# A nanobody against small ribosomal subunit protein bS20

The starting design is a 123-residue nanobody that sits against the helices of small ribosomal subunit protein bS20. All structures and binding outcomes here are computed, not measured.

Target: MAHHKSAIKRIKQNEKRNARNRHQKSTLKTYIKRVREAVESKDKEAAVAALQVAIPVIDKTATKGVIHKANASRSVSRLTKLVNTLG

Starting design: QLQLVETGGGLVKPGGSLRLSCVVSGFTVSDSDLAWVRQAPGKELEWVSSILAIIGRTYYEDSVKGRFTISTDNAKNTLYLQMSSLKPEDTAVYYCARESDSPDEDDFDYKHWGQGTQVTVSS

Folding the sequences together gives this model.
């Protein structure tokens, strides 16, 4: 029987980082936005290219401790699935 | 029915090794993003490791990196966690869990969970 949803709340609490992380999070959001915009435009080539650029940025952000590694894993998973909706 | 069943837990001395297994039915591990999550007595659930099978990436919590290895065996439809250099702090119930397939970033729940297997690291 599956656990309900406790793990997600635990992971979110671990994202509370100091103010020095604000710049790195803003950069991360920019790369994620580019993937989403390419998908919204139905441009698969641009979406795949944007995703391939975003993945190392997400991973580096987690390695620096700015975001939790569980969140990096989830972000990469969700963005990959989003791009795959374009066929 | 979708099911995840964890096995391989037990009592082990510090420094020892265990391999946890999560036998999956109802979906394919090779097409799934999967995680191990643990809960120590009196503590919150803690993410341990993830494998993103579609793109071949793995992620580890800092305290287990270098000691634990996440992997899959597609022929057996099974997820593994190989644990070595075990410490008393690793004592917990370990769960395998499936990431949501939704592309919606706001869906933070793991969508399917196993019942867990107990790992106890003690002298």

Numbering runs sequentially along each chain, without an antibody scheme. Target residues are labelled as such, and all others are the binder's.

In CDR2, Arg57 forms a salt bridge and Tyr59 a hydrogen bond with target Asp59, while Leu52 rests on target Val76 and Ser77. Framework Trp47 lies against target Ile11 and target residues 68–70. Asp33 of CDR1 and Asp101 of CDR3 both pair with target Lys81, and the acidic CDR3 also reaches target Arg36, Arg74 and Arg78.

## CDR3 and CDR2 along the helices

Round 1. Carrying Asp109→Gln, the binder forms a predicted interaction that matches that of the starting design. Aspartate leans on target Ile8, whereas glutamine only grazes target Arg74. That packing appears dispensable, and the mutation is not kept.

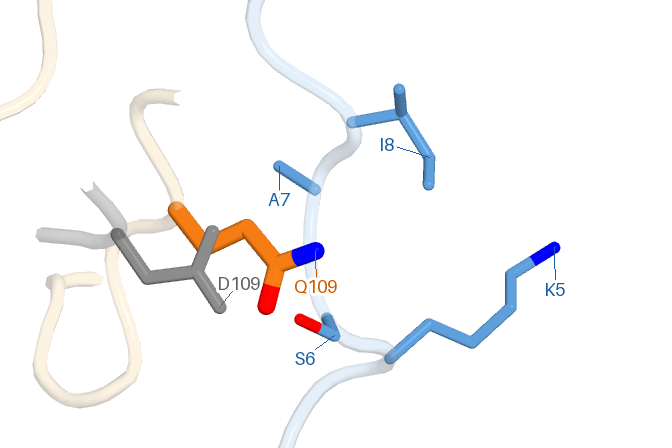
Asp109→Gln near target Lys5 to Ile8, with the old side chain gray, the new one orange and target residues blue. These views use one predicted model apiece and draw its polar contacts as dashes; some don't hold up in repeat predictions, and the text doesn't count them.

Round 2. For predicted binding, Leu52→Gln + Arg57→Ile + Glu105→Pro + Asp107→Asn is detrimental. The set removes the charges that pair with target Asp59 and Arg36 and makes a hydrophobic contact residue polar. No reliable pose emerges, and no single mutation can be blamed.

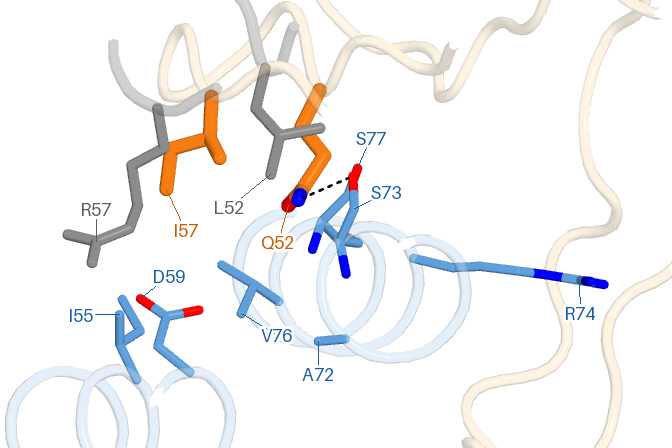
Leu52→Gln + Arg57→Ile with target Ile55, Asp59, Val76 and Ser77.

Round 3. Computed binding strength for the Tyr110→Phe variant seems lower than for the starting design. Tyrosine only brushes target Ile8, yet without its hydroxyl the binder cannot be placed confidently. The contacts do not explain this.

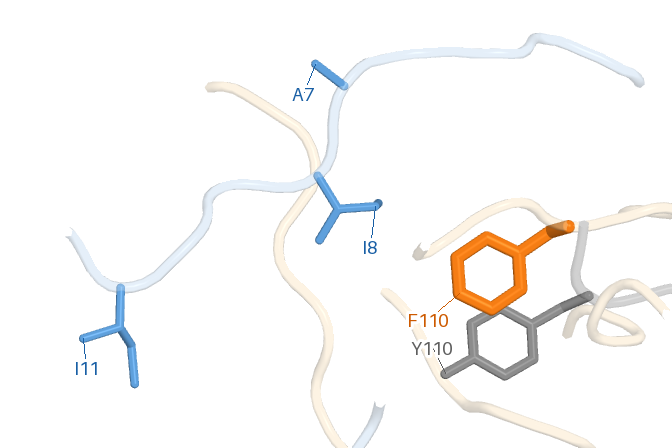
Tyr110→Phe beside target Ala7, Ile8 and Ile11.

Round 4. With the starting design as the baseline, Leu52→Arg + Ser100→Asn + Ser102→His + Tyr110→His lowers predicted affinity. The pose is uncertain. Arginine may suit target Val76 less well than leucine does, though the other mutations could matter as much.

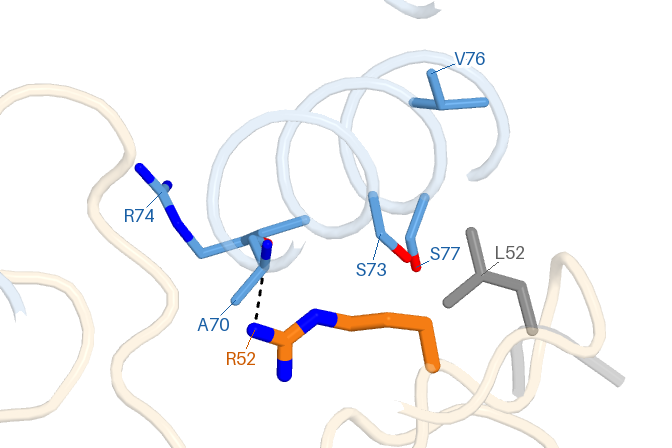
Leu52→Arg among target Ser73, Arg74, Val76 and Ser77.

Round 5. Benchmarked against the starting design, the Ser50→Glu + Leu52→Asp + Ser100→Arg + Phe108→Arg variant ranks lower for predicted binding. Two packing residues become charged, and arginines replace the neighbours of target Lys81 and Arg74. Repulsion is plausible, but there is no dependable pose to show it.

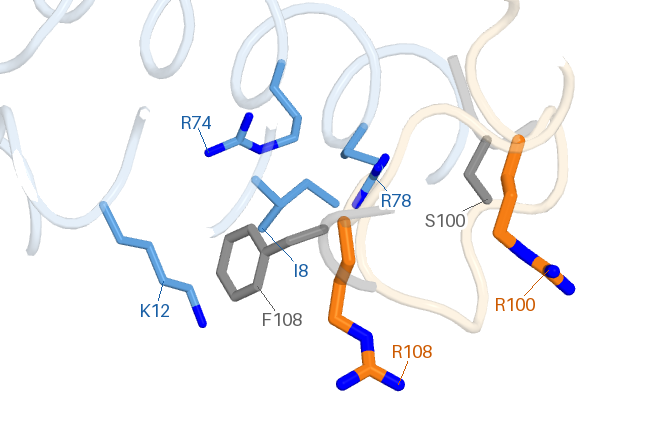
Phe108→Arg + Ser100→Arg laid onto the earlier pose, with target Ile8, Lys12, Arg74 and Arg78.

## Around target Ser73 and Ser77

Round 6. Glu99→Met, applied to the starting design, yields a tighter predicted binder. Glutamate hardly reaches target Arg74 and Lys81, whereas methionine packs against that arginine, suggesting that a flexible nonpolar chain fits better here. Ser50 also gains a hydrogen bond to target Ser73, and Asp109 a salt bridge to target Arg74. This becomes the best design so far.

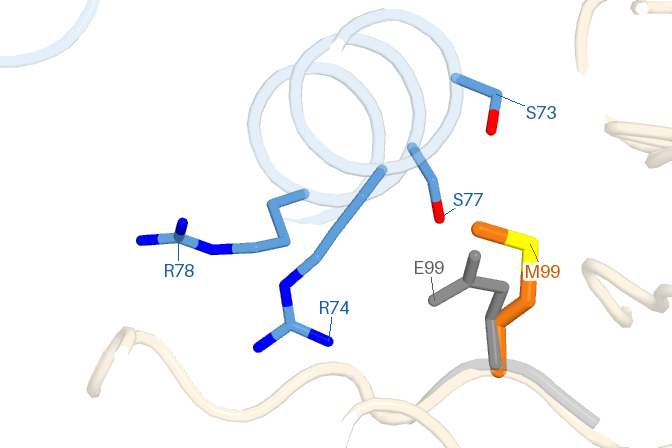
Glu99→Met with target Ser73, Arg74, Ser77 and Arg78.

Round 7. Carrying Asp33→Gly, the binder is predicted to match the best design so far. It gives up a hydrogen bond and packing at target Ser77, along with Asp109's salt bridge. New contacts, including Met99 against target Ser73, may compensate. Asp33 stays.

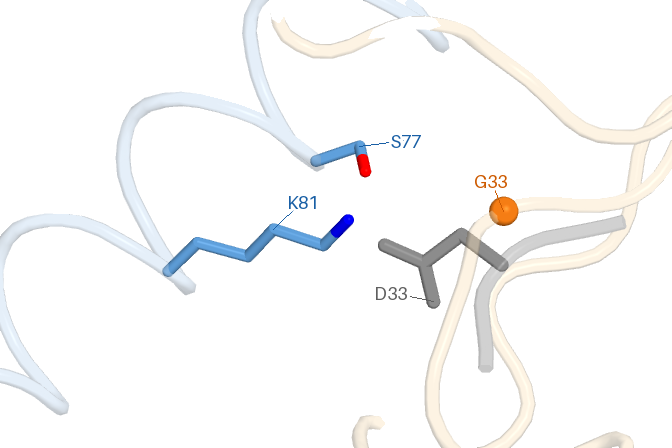
Asp33→Gly beside target Ser77 and Lys81.

Round 8. For modelled binding, Tyr59→Leu is detrimental. Leucine still meets target Ser73 but loses tyrosine's packing and hydrogen bond with target Asp59. The pose shifts, and Leu52 leaves target Val76, so the ring and its hydroxyl probably help position the binder.

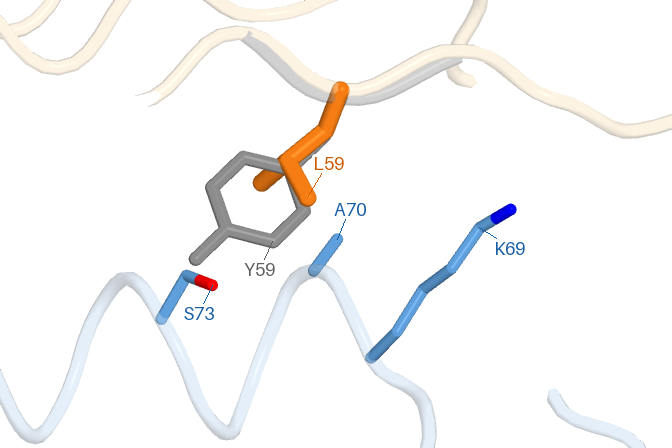
Tyr59→Leu with target Lys69, Ala70 and Ser73, the old binder laid onto the new pose.

## CDR3 near target Arg74 and Arg78

Round 9. Predicted binding strength for Ser100→Glu + Asp104→Tyr + Asp109→Met + Tyr110→Arg seems level with the best design so far. The salt bridge from Asp109 to target Arg74 disappears, while the other three positions have little contact before or after. The set is not kept.

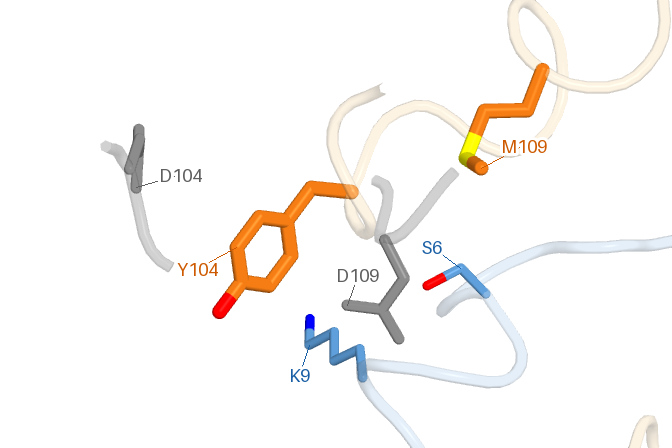
Asp109→Met + Asp104→Tyr with target Ser6 and Lys9, the old binder laid onto the new pose.

Round 10. Relative to the best design so far, Ser102→Met sharply lowers predicted affinity. The backbone hydrogen bond to target Arg78 is lost, as is Asp109's salt bridge. The larger side chain may disturb the loop shape that presents this backbone.

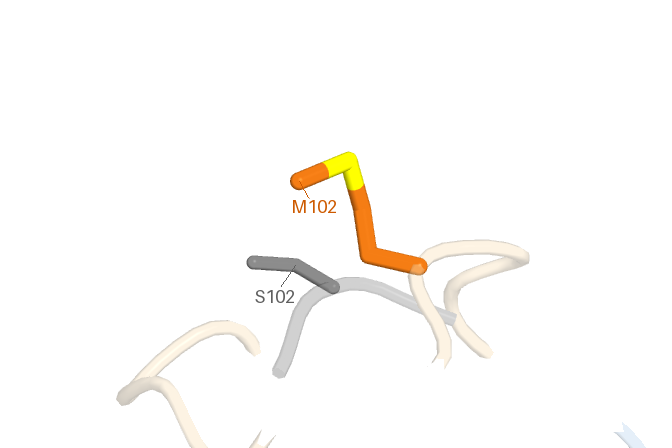
Ser102→Met, with no target residue close enough to draw.

Round 11. Benchmarked against the best design so far, the Met99→Arg variant ranks far lower for predicted binding. No trustworthy pose remains. Methionine packs against target Arg74, where another positive charge would probably be repelled.

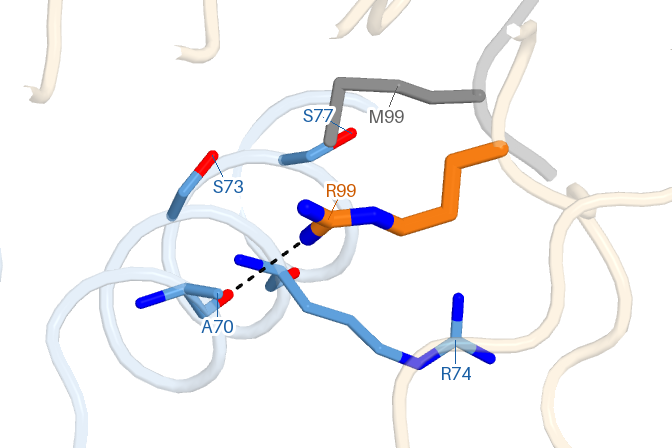
Met99→Arg with target Ala70, Ser73, Arg74 and Ser77.

Round 12. Asp106→Lys yields a tighter predicted binder than the best design so far. Neither side chain holds a lasting contact with the target, and Met99 stops packing against target Arg74, so the contacts leave the gain unexplained. Lys106 is carried forward with Met99.

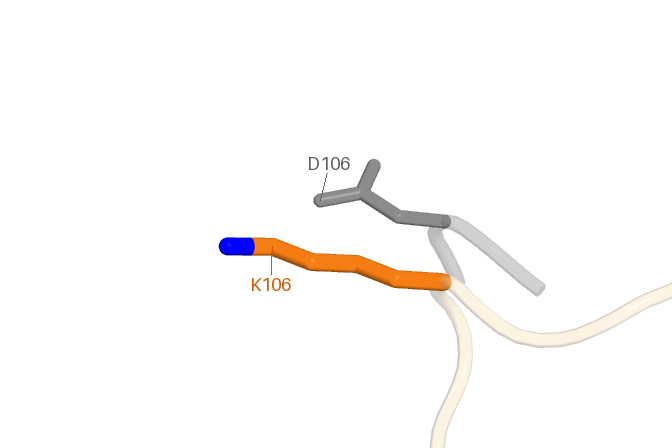
Asp106→Lys, with no target residue within drawing range.

Round 13. Carrying Asp109→Tyr, the binder forms a weaker predicted interaction than the best design so far. Tyrosine finds no stable partner to replace the salt bridge with target Arg74. The pose also shifts, parting Glu105 from target Arg36. Since round 9 tolerates losing Asp109, the ring's bulk may matter more than the missing charge.

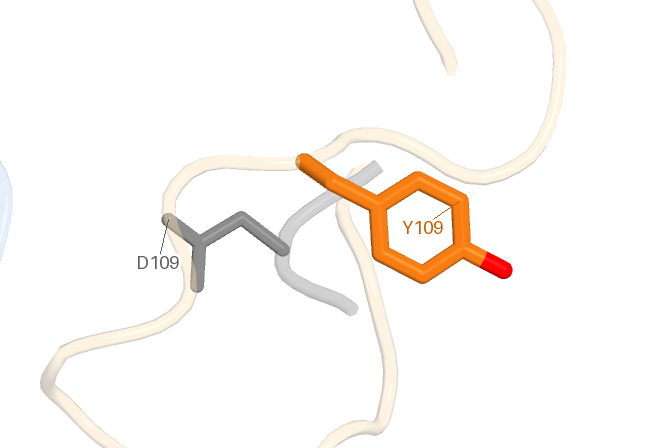
Asp109→Tyr, the old binder laid onto the new pose, with no target residue near enough to draw.

## Across the three CDRs

Round 14. For predicted binding, Asp31→Trp + Asp33→Tyr + Arg57→Asn + Asp109→Gly is strongly detrimental. The set removes the salt-bridge partners of target Asp59 and Arg74 and puts a large ring where Asp33 meets target Ser77. With the pose unresolved, crowding is only a possibility.

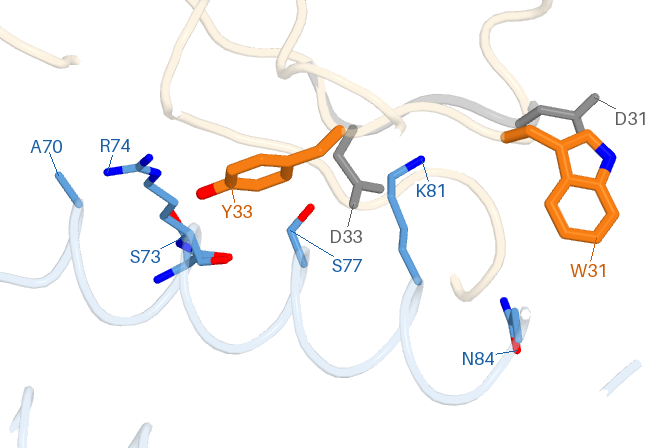
Asp33→Tyr + Asp31→Trp laid onto the earlier pose, with target Ser73, Ser77, Lys81 and Asn84.

Round 15. Computed binding strength for Ile54→Ser + Tyr59→Leu + Asp101→Gln + Pro103→Trp seems far lower than for the best design so far. The variant has no settled placement. Of the replaced residues, only Tyr59 makes firm contacts, and round 8 suggests that its loss contributes.

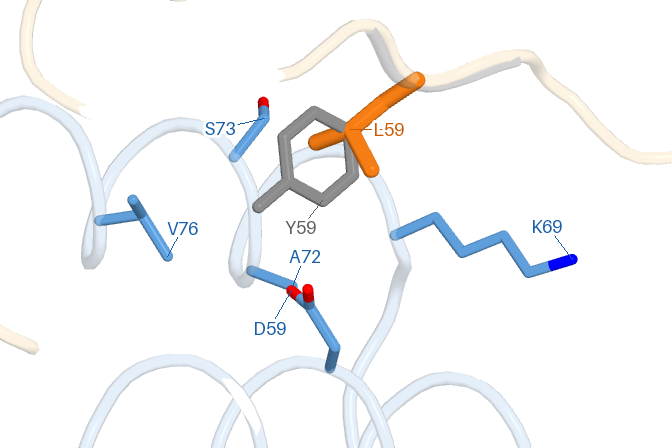
Tyr59→Leu laid onto the earlier pose, with target Asp59, Ala72 and Ser73.

Round 16. With the best design so far as the reference, Phe108→Leu keeps predicted affinity at baseline. Backbone hydrogen bonds to target Arg74 and Arg78 vanish, perhaps offset as Met99 settles back against target Arg74. The mutation is not kept.

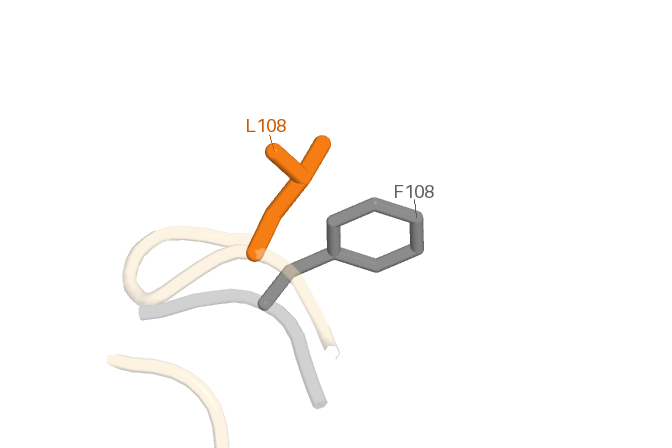
Phe108→Leu, with no target residue close enough to show.

Round 17. Benchmarked against the best design so far, Pro103→Ile + Phe108→Glu + Asp109→Pro + Lys111→Ser ranks higher for predicted binding. Where Pro103 skims target Arg78, isoleucine packs against target Leu82. Position 108 loses its backbone hydrogen bonds and position 109 its salt bridge, while position 111 still lacks a steady partner. The new hydrophobic contact may outweigh those losses, but its effect is not isolated. All four mutations are carried forward.

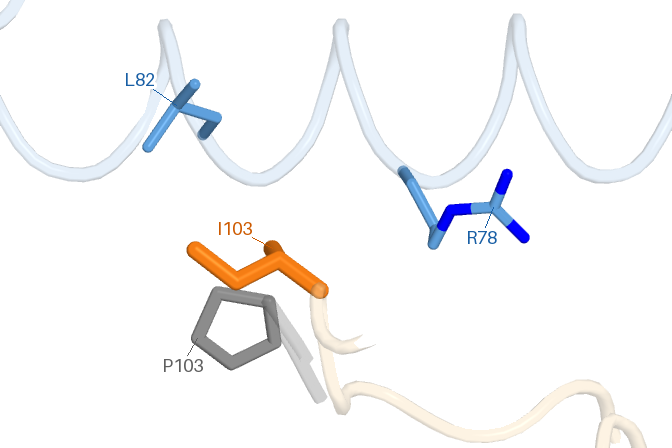
Pro103→Ile with target Arg78 and Leu82, the old binder laid onto the new pose.

Round 18. Asp33→Glu + Arg57→Leu + Met99→Glu + Glu105→Asp, applied to the best design so far, yields a much looser predicted binder. No convincing pose results. Reversing round 6 and removing the charge that pairs with target Asp59 are both plausible causes.

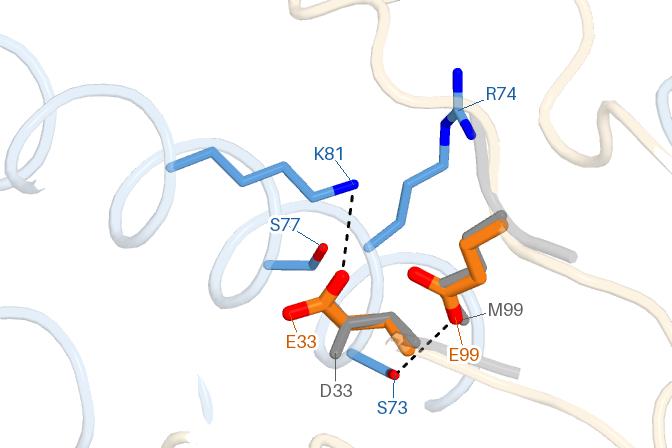
Asp33→Glu + Met99→Glu with target Ser73, Arg74, Ser77 and Lys81.

Round 19. Carrying Tyr59→Leu + Ser100→Asp + Asp101→Glu + Pro109→Trp, the binder forms a far weaker predicted interaction than the best design so far. Glu101 preserves the salt bridge to target Lys81, and Trp109 meets target Asn71, but positions 59 and 100 lose their hydrogen bonds to target Asp59 and Lys81. As in round 8, the pose shifts and Asp33, Ser50 and Leu52 lose contacts, suggesting that Tyr59→Leu plays a part.

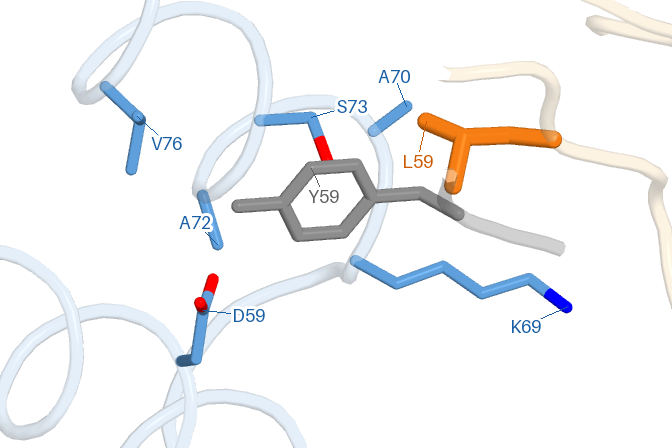
Tyr59→Leu with target Asp59, Lys69, Ser73 and Val76.

## The whole interface

The best design overall comes from round 17 and carries Glu99→Met + Pro103→Ile + Asp106→Lys + Phe108→Glu + Asp109→Pro + Lys111→Ser. Its predicted binding is far better than the starting design's, and its interface is modelled with confidence.

Final design: QLQLVETGGGLVKPGGSLRLSCVVSGFTVSDSDLAWVRQAPGKELEWVSSILAIIGRTYYEDSVKGRFTISTDNAKNTLYLQMSSLKPEDTAVYYCARMSDSIDEKDEPYSHWGQGTQVTVSS

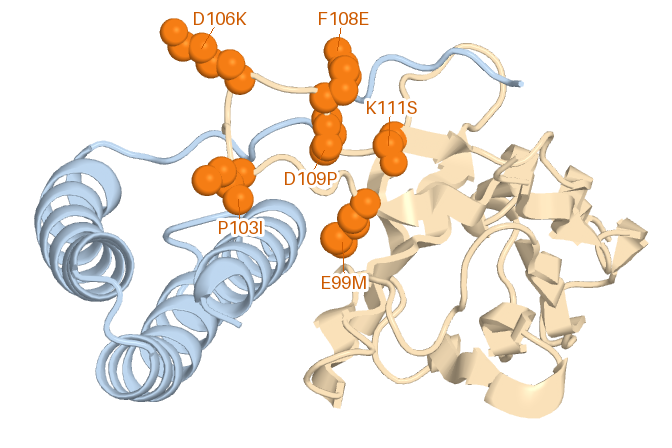
The final complex, with the target pale blue, the binder pale orange and side chains that differ from the start as orange spheres.

The predictions favor a preserved CDR2: Arg57 and Tyr59 on target Asp59, hydrophobic Leu52 on target Val76, and small, polar Ser50 at target Ser73. Framework Trp47 covers target residues 68–70, while acidic Asp62 and Asp101 pair with target Lys69 and Lys81, respectively. Asp33 meets target Ser77, though glycine is tolerated there.

In CDR3, they favor methionine over glutamate or arginine at position 99, serine over methionine at 102 and, less certainly, a hydrophobic side chain at 103 to reach target Leu82. Lysine outperforms aspartate at 106, so even this basic target does not reward acid everywhere.

They disfavor leucine at 59, tyrosine at 109 and phenylalanine at 110. Replacing Leu52 with a polar or charged residue, or removing Arg57, also looks unfavorable, though that evidence comes only from combined mutations.